Scientist: The target is flavin reductase from Actinomycetota: MAHAGGTGVVGPFPPGVGDDDAARDEYDRMRRRLLWKMPSGLYVVGSTDGATRRNGMTTNWVTQISFDPKWIGIGVERDAFTHGLVEASGVFSVCLIARDDRAIVRKFTKPVEVDLQAATLNGFPYVERVTGAPILAQSVGYLDCEVRERVAAGNHTFFVGEVVDCAFLADEDTDVLRMEDTRMNYGG

The starting binder is: NDKEKMKKELEKMIKILHAMMKILVAIMRALHAMRKELKKEIKENSDDDDDKDKKEKQEMIEILSELTDIAQDMFFFVLDMQQKVQKMLRKLN

Predicted starting complex, target first:
């Protein structure tokens, strides 16, 4: 998940690059490196289909986009397992991960094993609050969201969710994970 | 002054509640690991174990599941307490 890059050589290309395949490939690689320089957090997005399916998806494509009302945007690839869950239920959670708990993010790069009776994702306990989206119990805090808008965004959907519940689950001064803490890359 | 003393005590309670949630997560993870190991033992040794041993392990799995349910309920109660304490802190500001 964090190492997923773009597929193939992608335009547009400025006039100075021309039609040469090698020049276009070099431009595309440089553009990816520049895009990876954009600072971002790193989160686990919890999702459900409203029935028996759950997922936790490590992603850095999360941002607040409004404070009245309180809205969070997430970018989700259309063929990702989480995409189908969010489309079905209209909910998602955003889990903030402690910096010293960063190893957990690699556990949520593929669809998880769910134990509904024990309420675990890959053996990690989760709780459900207002929306039913799973929240990792070891999070520093969470944002429990109901989708209000969705925008087609190339090979992703940008889901805009309203924060309908939130809380800290650890001390507020706990340092949270950033993408740069992991040497991982996504997008580009 | 009396408001400031109460505010400090409520802030201490918040820290205690966070520590409790962390402990409950550790308990839930331990319970999960124990249930997983017992289920593995039953599956891998099914032909070698007698019926009494399998029944005892299955009973232990059920107890661990009950303890997990209790730990989950405790986590929700602690979170609810935190929300009430936060409400009190807002009223003191």
């Amino acid at each position: 998940m964090a190492h997923a890059g773009g597929t193939g050589v992608v335009g547009p290309f400025p006039p100075g690059v021309g039609d040469d395949d090698a020049a276009r490939d070099e431009y595309d690689r440089m553009r990816r490196r520049l895009l990876w320089k954009m600072p971002s957090g790193l989160y686990v997005v919890g999702s459900t289909d409203g029935a028996t399916r759950r997922n936790g998806m490590t992603t850095n494509w999360v941002t607040q986009i409004s404070f009245d009302p309180k809205w969070i945007g997430i970018g989700v690839e259309r063929d990702a397992f989480t995409h189908g869950l969010v489309e079905a239920s209209g909910v998602f959670s955003v889990c903030l991960i402690a910096r010293d708990d960063r190893a957990i993010v690699r556990k949520f790069t593929k669809p998880v094993e769910v134990d509904l009776q024990a309420a675990t994702l890959n053996g990690f306990p989760y709780v459900e609050r207002v929306t039913g989206a799973p929240i990792l119990a070891q999070s520093v805090g969470y944002l429990d969201c109901e989708v209000r808008e969705r925008v087609a965004a190339g090979n992703h959907t940008f889901f805009v969710g309203e924060v309908v519940d939130c809380a800290f689950l650890a001390d507020e001064d706990t340092d949270v994970l950033r993408m740069e803490d992991t040497r991982m890359n996504y997008g580009g | 002054n009396d408001k400031e003393k109460m505010k400090k005590e409520l802030e201490k309670m918040i820290k205690i509640l966070h520590a409790m949630m962390k402990i409950l997560v550790a308990i839930m993870r331990a319970l999960h690991a124990m249930r997983k190991e017992l289920k593995k033992e039953i599956k891998e040794n099914s032909d070698d174990d007698d019926d009494k041993d399998k029944k005892e392990k299955q009973e232990m799995i059920e107890i661990l599941s009950e303890l997990t349910d209790i730990a989950q309920d405790m986590f929700f109660f602690v979170l609810d307490m935190q929300q009430k304490v936060q409400k009190m802190l807002r009223k003191l500001n």

Colleague: All structures and binding outcomes here are computed, not measured.

Scientist: What does Gln72Asn do in the binder's second helix?

Colleague: The predicted effect is negative. Gln72 hydrogen-bonds to the backbone of target Ala118, whereas Asn72 cannot be placed reliably. The shorter side chain may not reach.

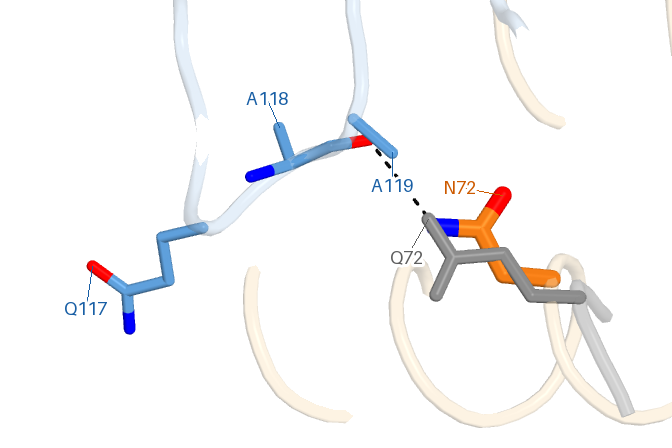
Gln72Asn near target Gln117, Ala118 and Ala119, with the old side chain gray, the new one orange and target residues blue. Throughout, dashed lines are the polar contacts of just the one model drawn; only those that persist from model to model count as bonds in the text.

Scientist: And Lys15Ile with Arg29Lys, in the first helix?

Colleague: The pair underperforms in silico. Lys15 grazes target Asp171, while Ile15 makes no lasting contact. Lys29 keeps arginine's packing against target Phe124 and Pro125 and adds a hydrogen bond to Gln138. Either edit could be responsible.

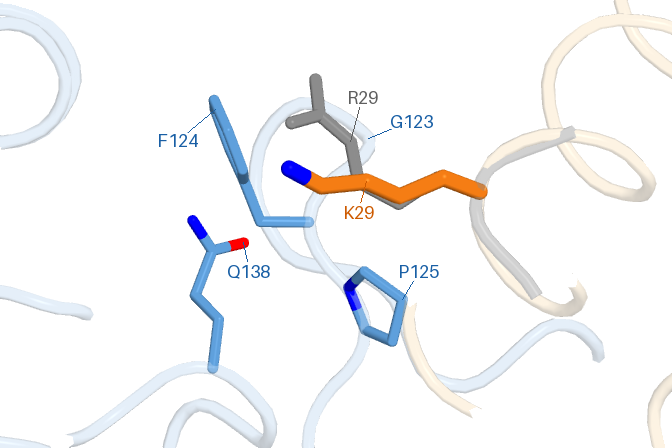
Arg29Lys with target Gly123, Phe124, Pro125 and Gln138.

Scientist: What about Phe75Trp, in the second helix?

Colleague: Predicted affinity falls. Both rings rest on the target's hydrophobic Val127, Ala137 and Leu169, but binder Gln82 loses its hydrogen bond to the backbone of target Phe168. The larger ring may nudge the helix aside.

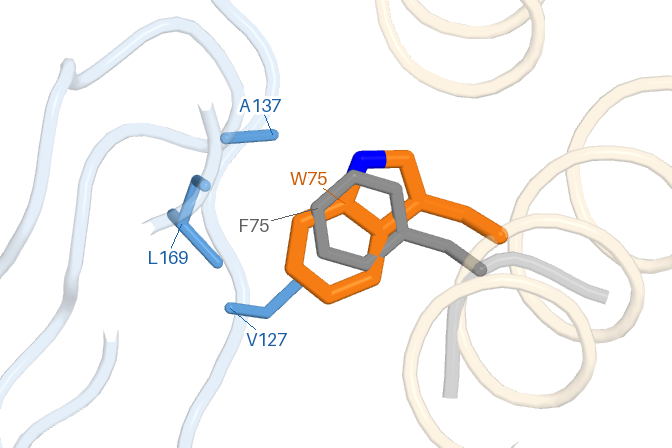
Phe75Trp with target Val127, Ala137 and Leu169.

Scientist: How does His18Leu fare, in the first helix?

Colleague: It ranks worse. His18 lies along the target loop from Phe168 to Asp171, hydrogen-bonding to the Ala170 and Asp171 backbone and the Asp171 side chain. Leucine still packs against those two residues, but its side chain cannot hydrogen-bond, which probably explains the drop.

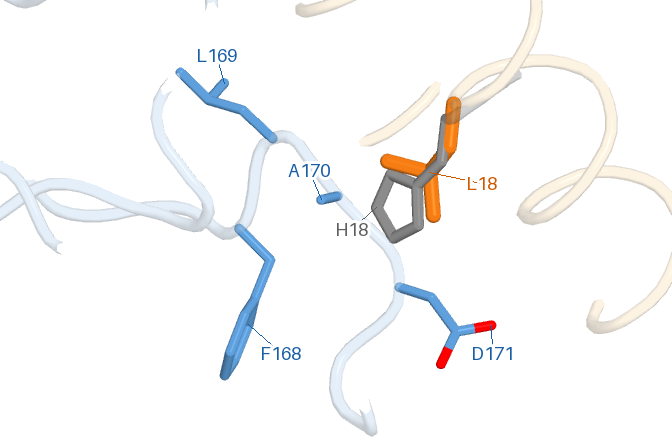
His18Leu with target Phe168, Leu169, Ala170 and Asp171.

Scientist: And Lys15Asn alone?

Colleague: That variant is less likely to bind, by the model. Either residue only brushes target Asp171, but binder His18 loses its bond to that side chain, and Phe75 loses contact with target Leu169. A positive charge may help near this acidic loop.

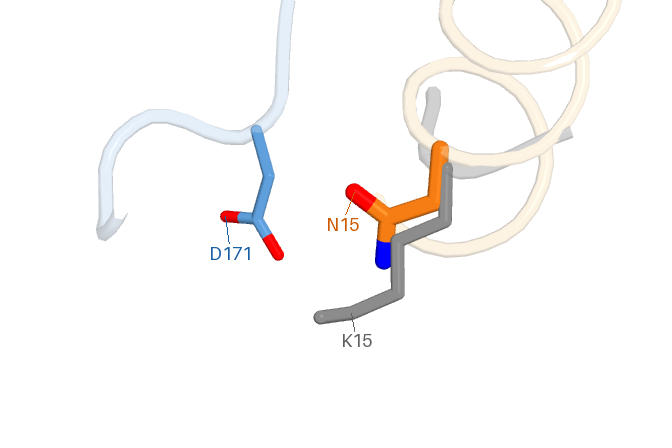
Lys15Asn with target Asp171.

Scientist: What happens with Phe76Asn, in the second helix?

Colleague: Predicted affinity rises, making this the best design so far. Phenylalanine packs against target Val127; asparagine instead hydrogen-bonds to target Arg129, which also gains a salt bridge with binder Asp80. A small polar residue seems to let that arginine settle against the helix.

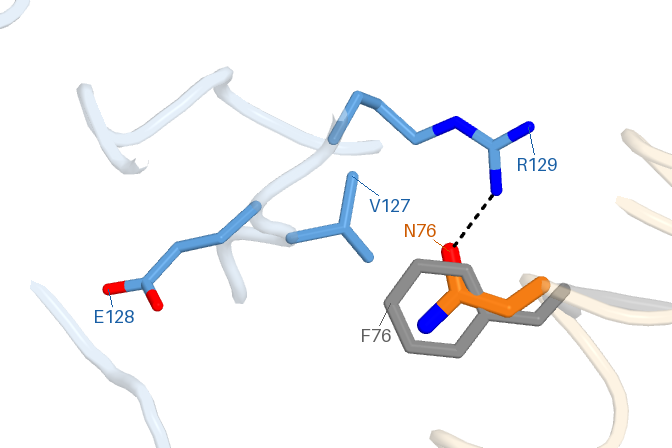
Phe76Asn with target Val127, Glu128 and Arg129.

Scientist: With Asn76 in place, what does nearby Leu79Val do?

Colleague: It ranks about the same, so Leu79 stays. Leucine touches target Arg129, Tyr142 and Leu169, while the shorter valine reaches only Arg129. The extra packing appears dispensable, though a new hydrogen bond from binder Arg35 to target Gln117 might compensate.

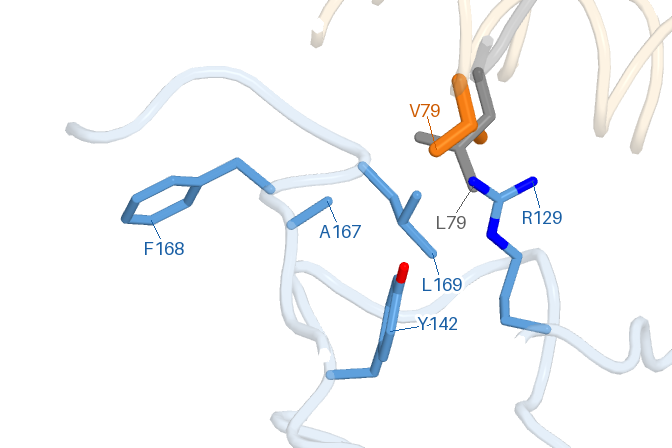
Leu79Val with target Arg129, Tyr142, Ala167, Phe168 and Leu169.

Scientist: And Val25Met, in the first helix?

Colleague: This one underperforms in silico. Both side chains sit against target Ala137 and Gln138, so the contacts don't explain why.

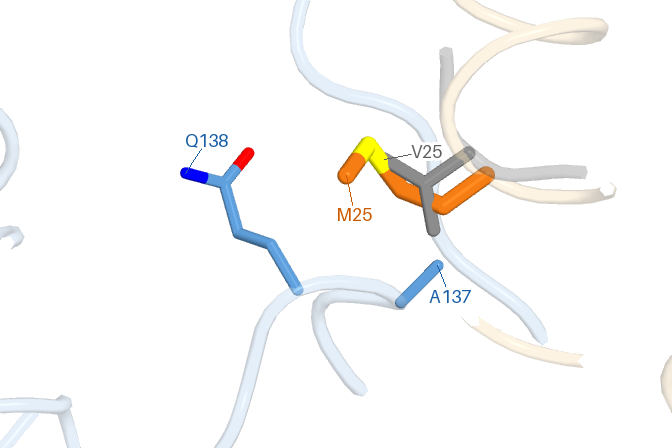
Val25Met with target Ala137 and Gln138.

Scientist: What about Arg35Ile in the first helix with Gln83Ile in the second?

Colleague: The predicted effect is positive, and both carry forward. Arg35 only skims target Asp115, Gln117 and Ala118, whereas Ile35 packs against Ala118, a natural hydrophobic partner. Position 83 stays marginal, near target Arg129. Binder Lys39 gains a salt bridge with target Asp115 and binder His32 a hydrogen bond to target Thr120, though His18 and Val25 lose some contacts. Neither edit can be credited alone.

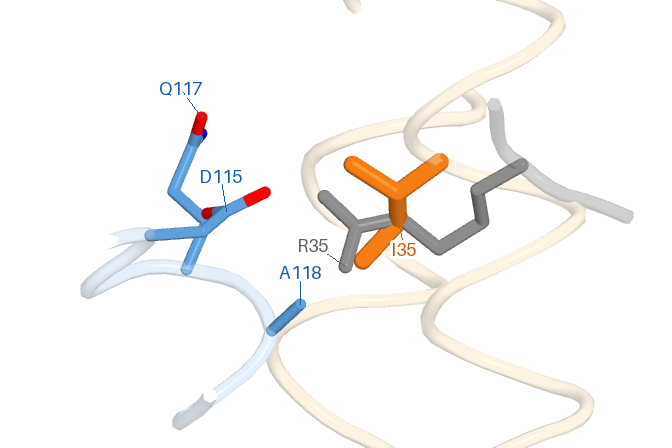
Arg35Ile with target Asp115, Gln117 and Ala118.

Scientist: How does Thr68Leu do, in the second helix?

Colleague: It ranks worse than the best design so far. Both residues contact target Ala118, but binder Ile35 now loses that contact, and Lys39 loses its bonds to target Asp115 and Gln117. Leucine may crowd this loop, outweighing the contacts regained by binder His18, Val25 and Gln72.

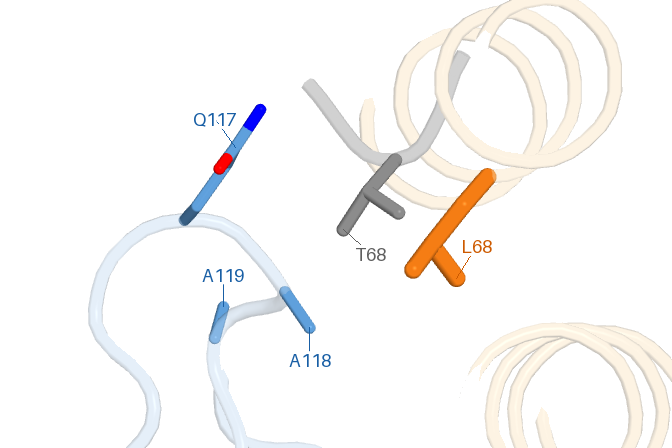
Thr68Leu with target Gln117, Ala118 and Ala119.

Scientist: And His32Ala, in the first helix?

Colleague: It outperforms in silico and becomes the best design so far. Histidine packs against target Ala118, Thr120 and Gly123 and hydrogen-bonds to Thr120; alanine hardly reaches Ala118 and Thr120. Lost contacts don't explain a gain, but alanine favors helices and might relieve crowding.

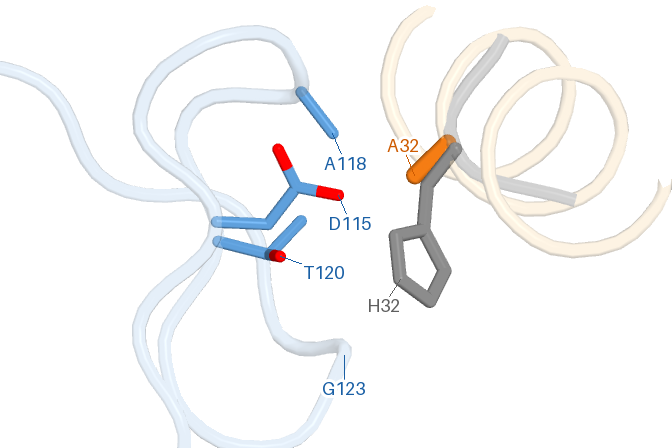
His32Ala with target Asp115, Ala118, Thr120 and Gly123.

Scientist: Building on that, what does Leu79Thr do?

Colleague: Predicted affinity is essentially unchanged, and leucine stays. Threonine keeps contact with target Arg129 but gives up Tyr142, Ala167 and Leu169. Binder Asn76 loses its bond to Arg129, while His18 regains one to the target's Ala170 backbone. As with valine, a smaller residue seems tolerated.

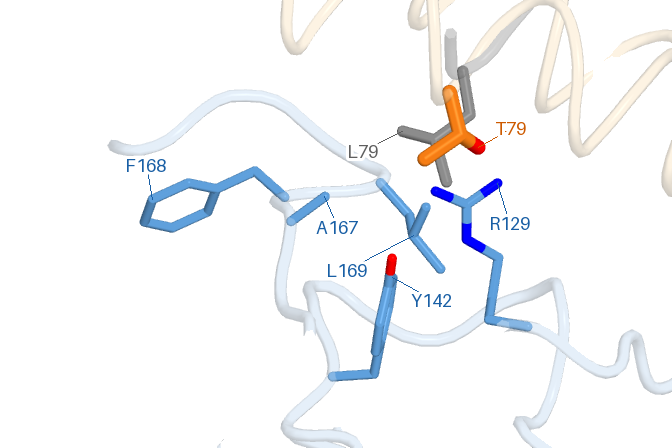
Leu79Thr with target Arg129, Tyr142, Ala167, Phe168 and Leu169.

Scientist: And Gln86His, farther along the second helix?

Colleague: The predicted effect is neutral, so Gln86 remains. Either side chain only grazes target Glu172, suggesting a peripheral position.

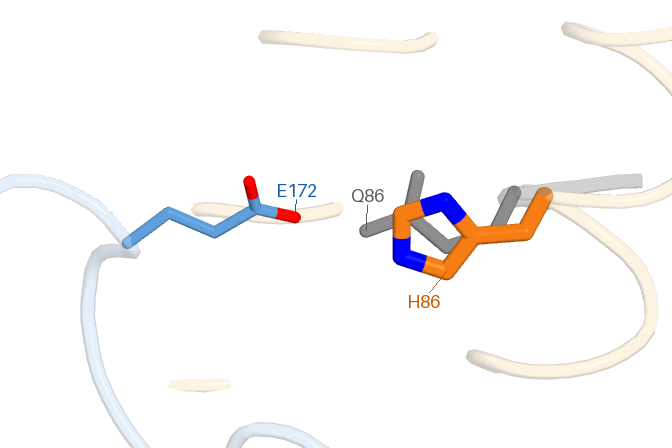
Gln86His with target Glu172.

Scientist: What happens with Asn76Lys?

Colleague: Predicted affinity falls. Asn76 hydrogen-bonds to target Arg129 and the Glu128 backbone; lysine loses these bonds and merely brushes Glu128. Its positive charge may also be unwelcome beside the arginine.

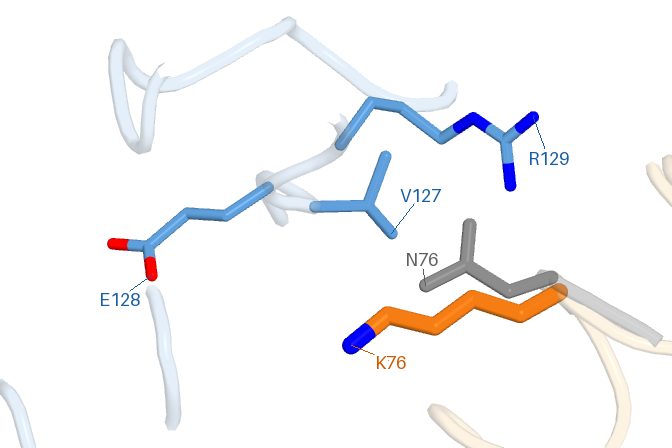
Asn76Lys with target Val127, Glu128 and Arg129.

Scientist: And Phe75Tyr together with Asn76Trp?

Colleague: That variant is far less likely to bind, by the model. Tyr75 gains a hydrogen bond to the target's Ala137 backbone but loses Leu169. Trp76 spreads over target Val127, Glu128 and Arg129, keeping the Glu128 backbone bond but not the one to Arg129. Binder His18, Gln72 and Leu79 also lose contacts. The added bulk may disturb the fit, though the edits' shares can't be separated.

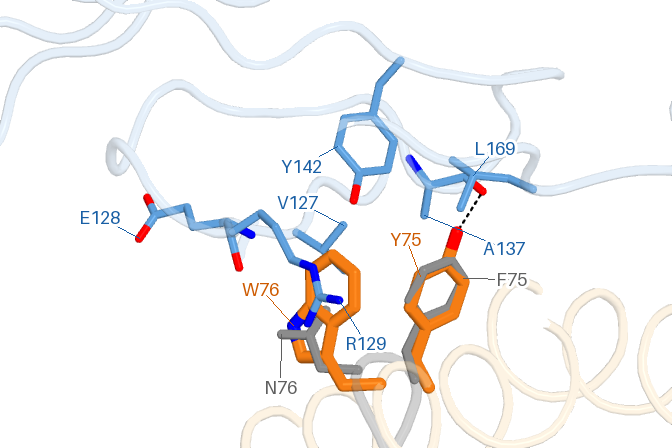
Phe75Tyr and Asn76Trp with target Val127, Glu128, Arg129, Ala137, Tyr142 and Leu169.

Scientist: Which design is best overall?

Colleague: The one carrying His32Ala, Arg35Ile, Phe76Asn and Gln83Ile, which ranks far better than the start and has a confidently predicted interface: NDKEKMKKELEKMIKILHAMMKILVAIMRALAAMIKELKKEIKENSDDDDDKDKKEKQEMIEILSELTDIAQDMFNFVLDMQIKVQKMLRKLN

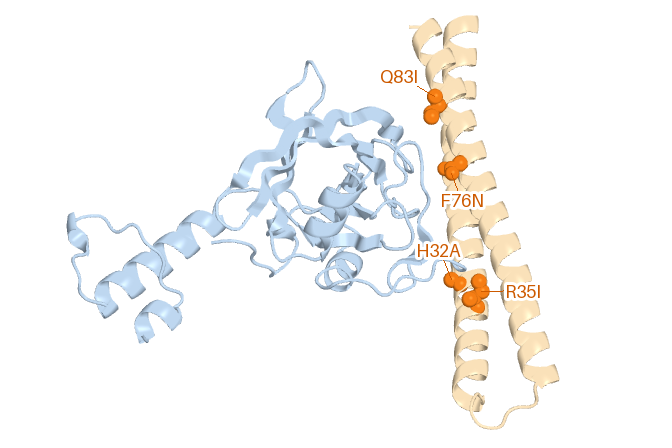
The final complex, with the target pale blue, the binder pale orange and side chains that differ from the start as orange spheres.

Scientist: What does this target want from a binder?

Colleague: The predictions favor a hydrophobic center with polar partners around it. Binder Phe75 covers target Val127, Ala137 and Leu169, flanked by Met21 and a compact Val25, while binder Met28 and Arg29 rest on target Pro125.

Target Asp171 suits a hydrogen-bonding histidine at binder position 18 and a lysine at 15. Target Arg129 suits a small, neutral, polar residue at 76 and an acidic one at 80. Glutamines at 72 and 82 reach the target backbone.

Near target Ala118, the predictions favor alanine at binder position 32, threonine over leucine at 68, and possibly isoleucine at 35, with Lys39 pairing with target Asp115. Positions 79 and 86 look tolerant. The model disfavors extra bulk at 25, 68 and 75, shortening Gln72, stripping polarity from His18, and lysine or large rings at 76.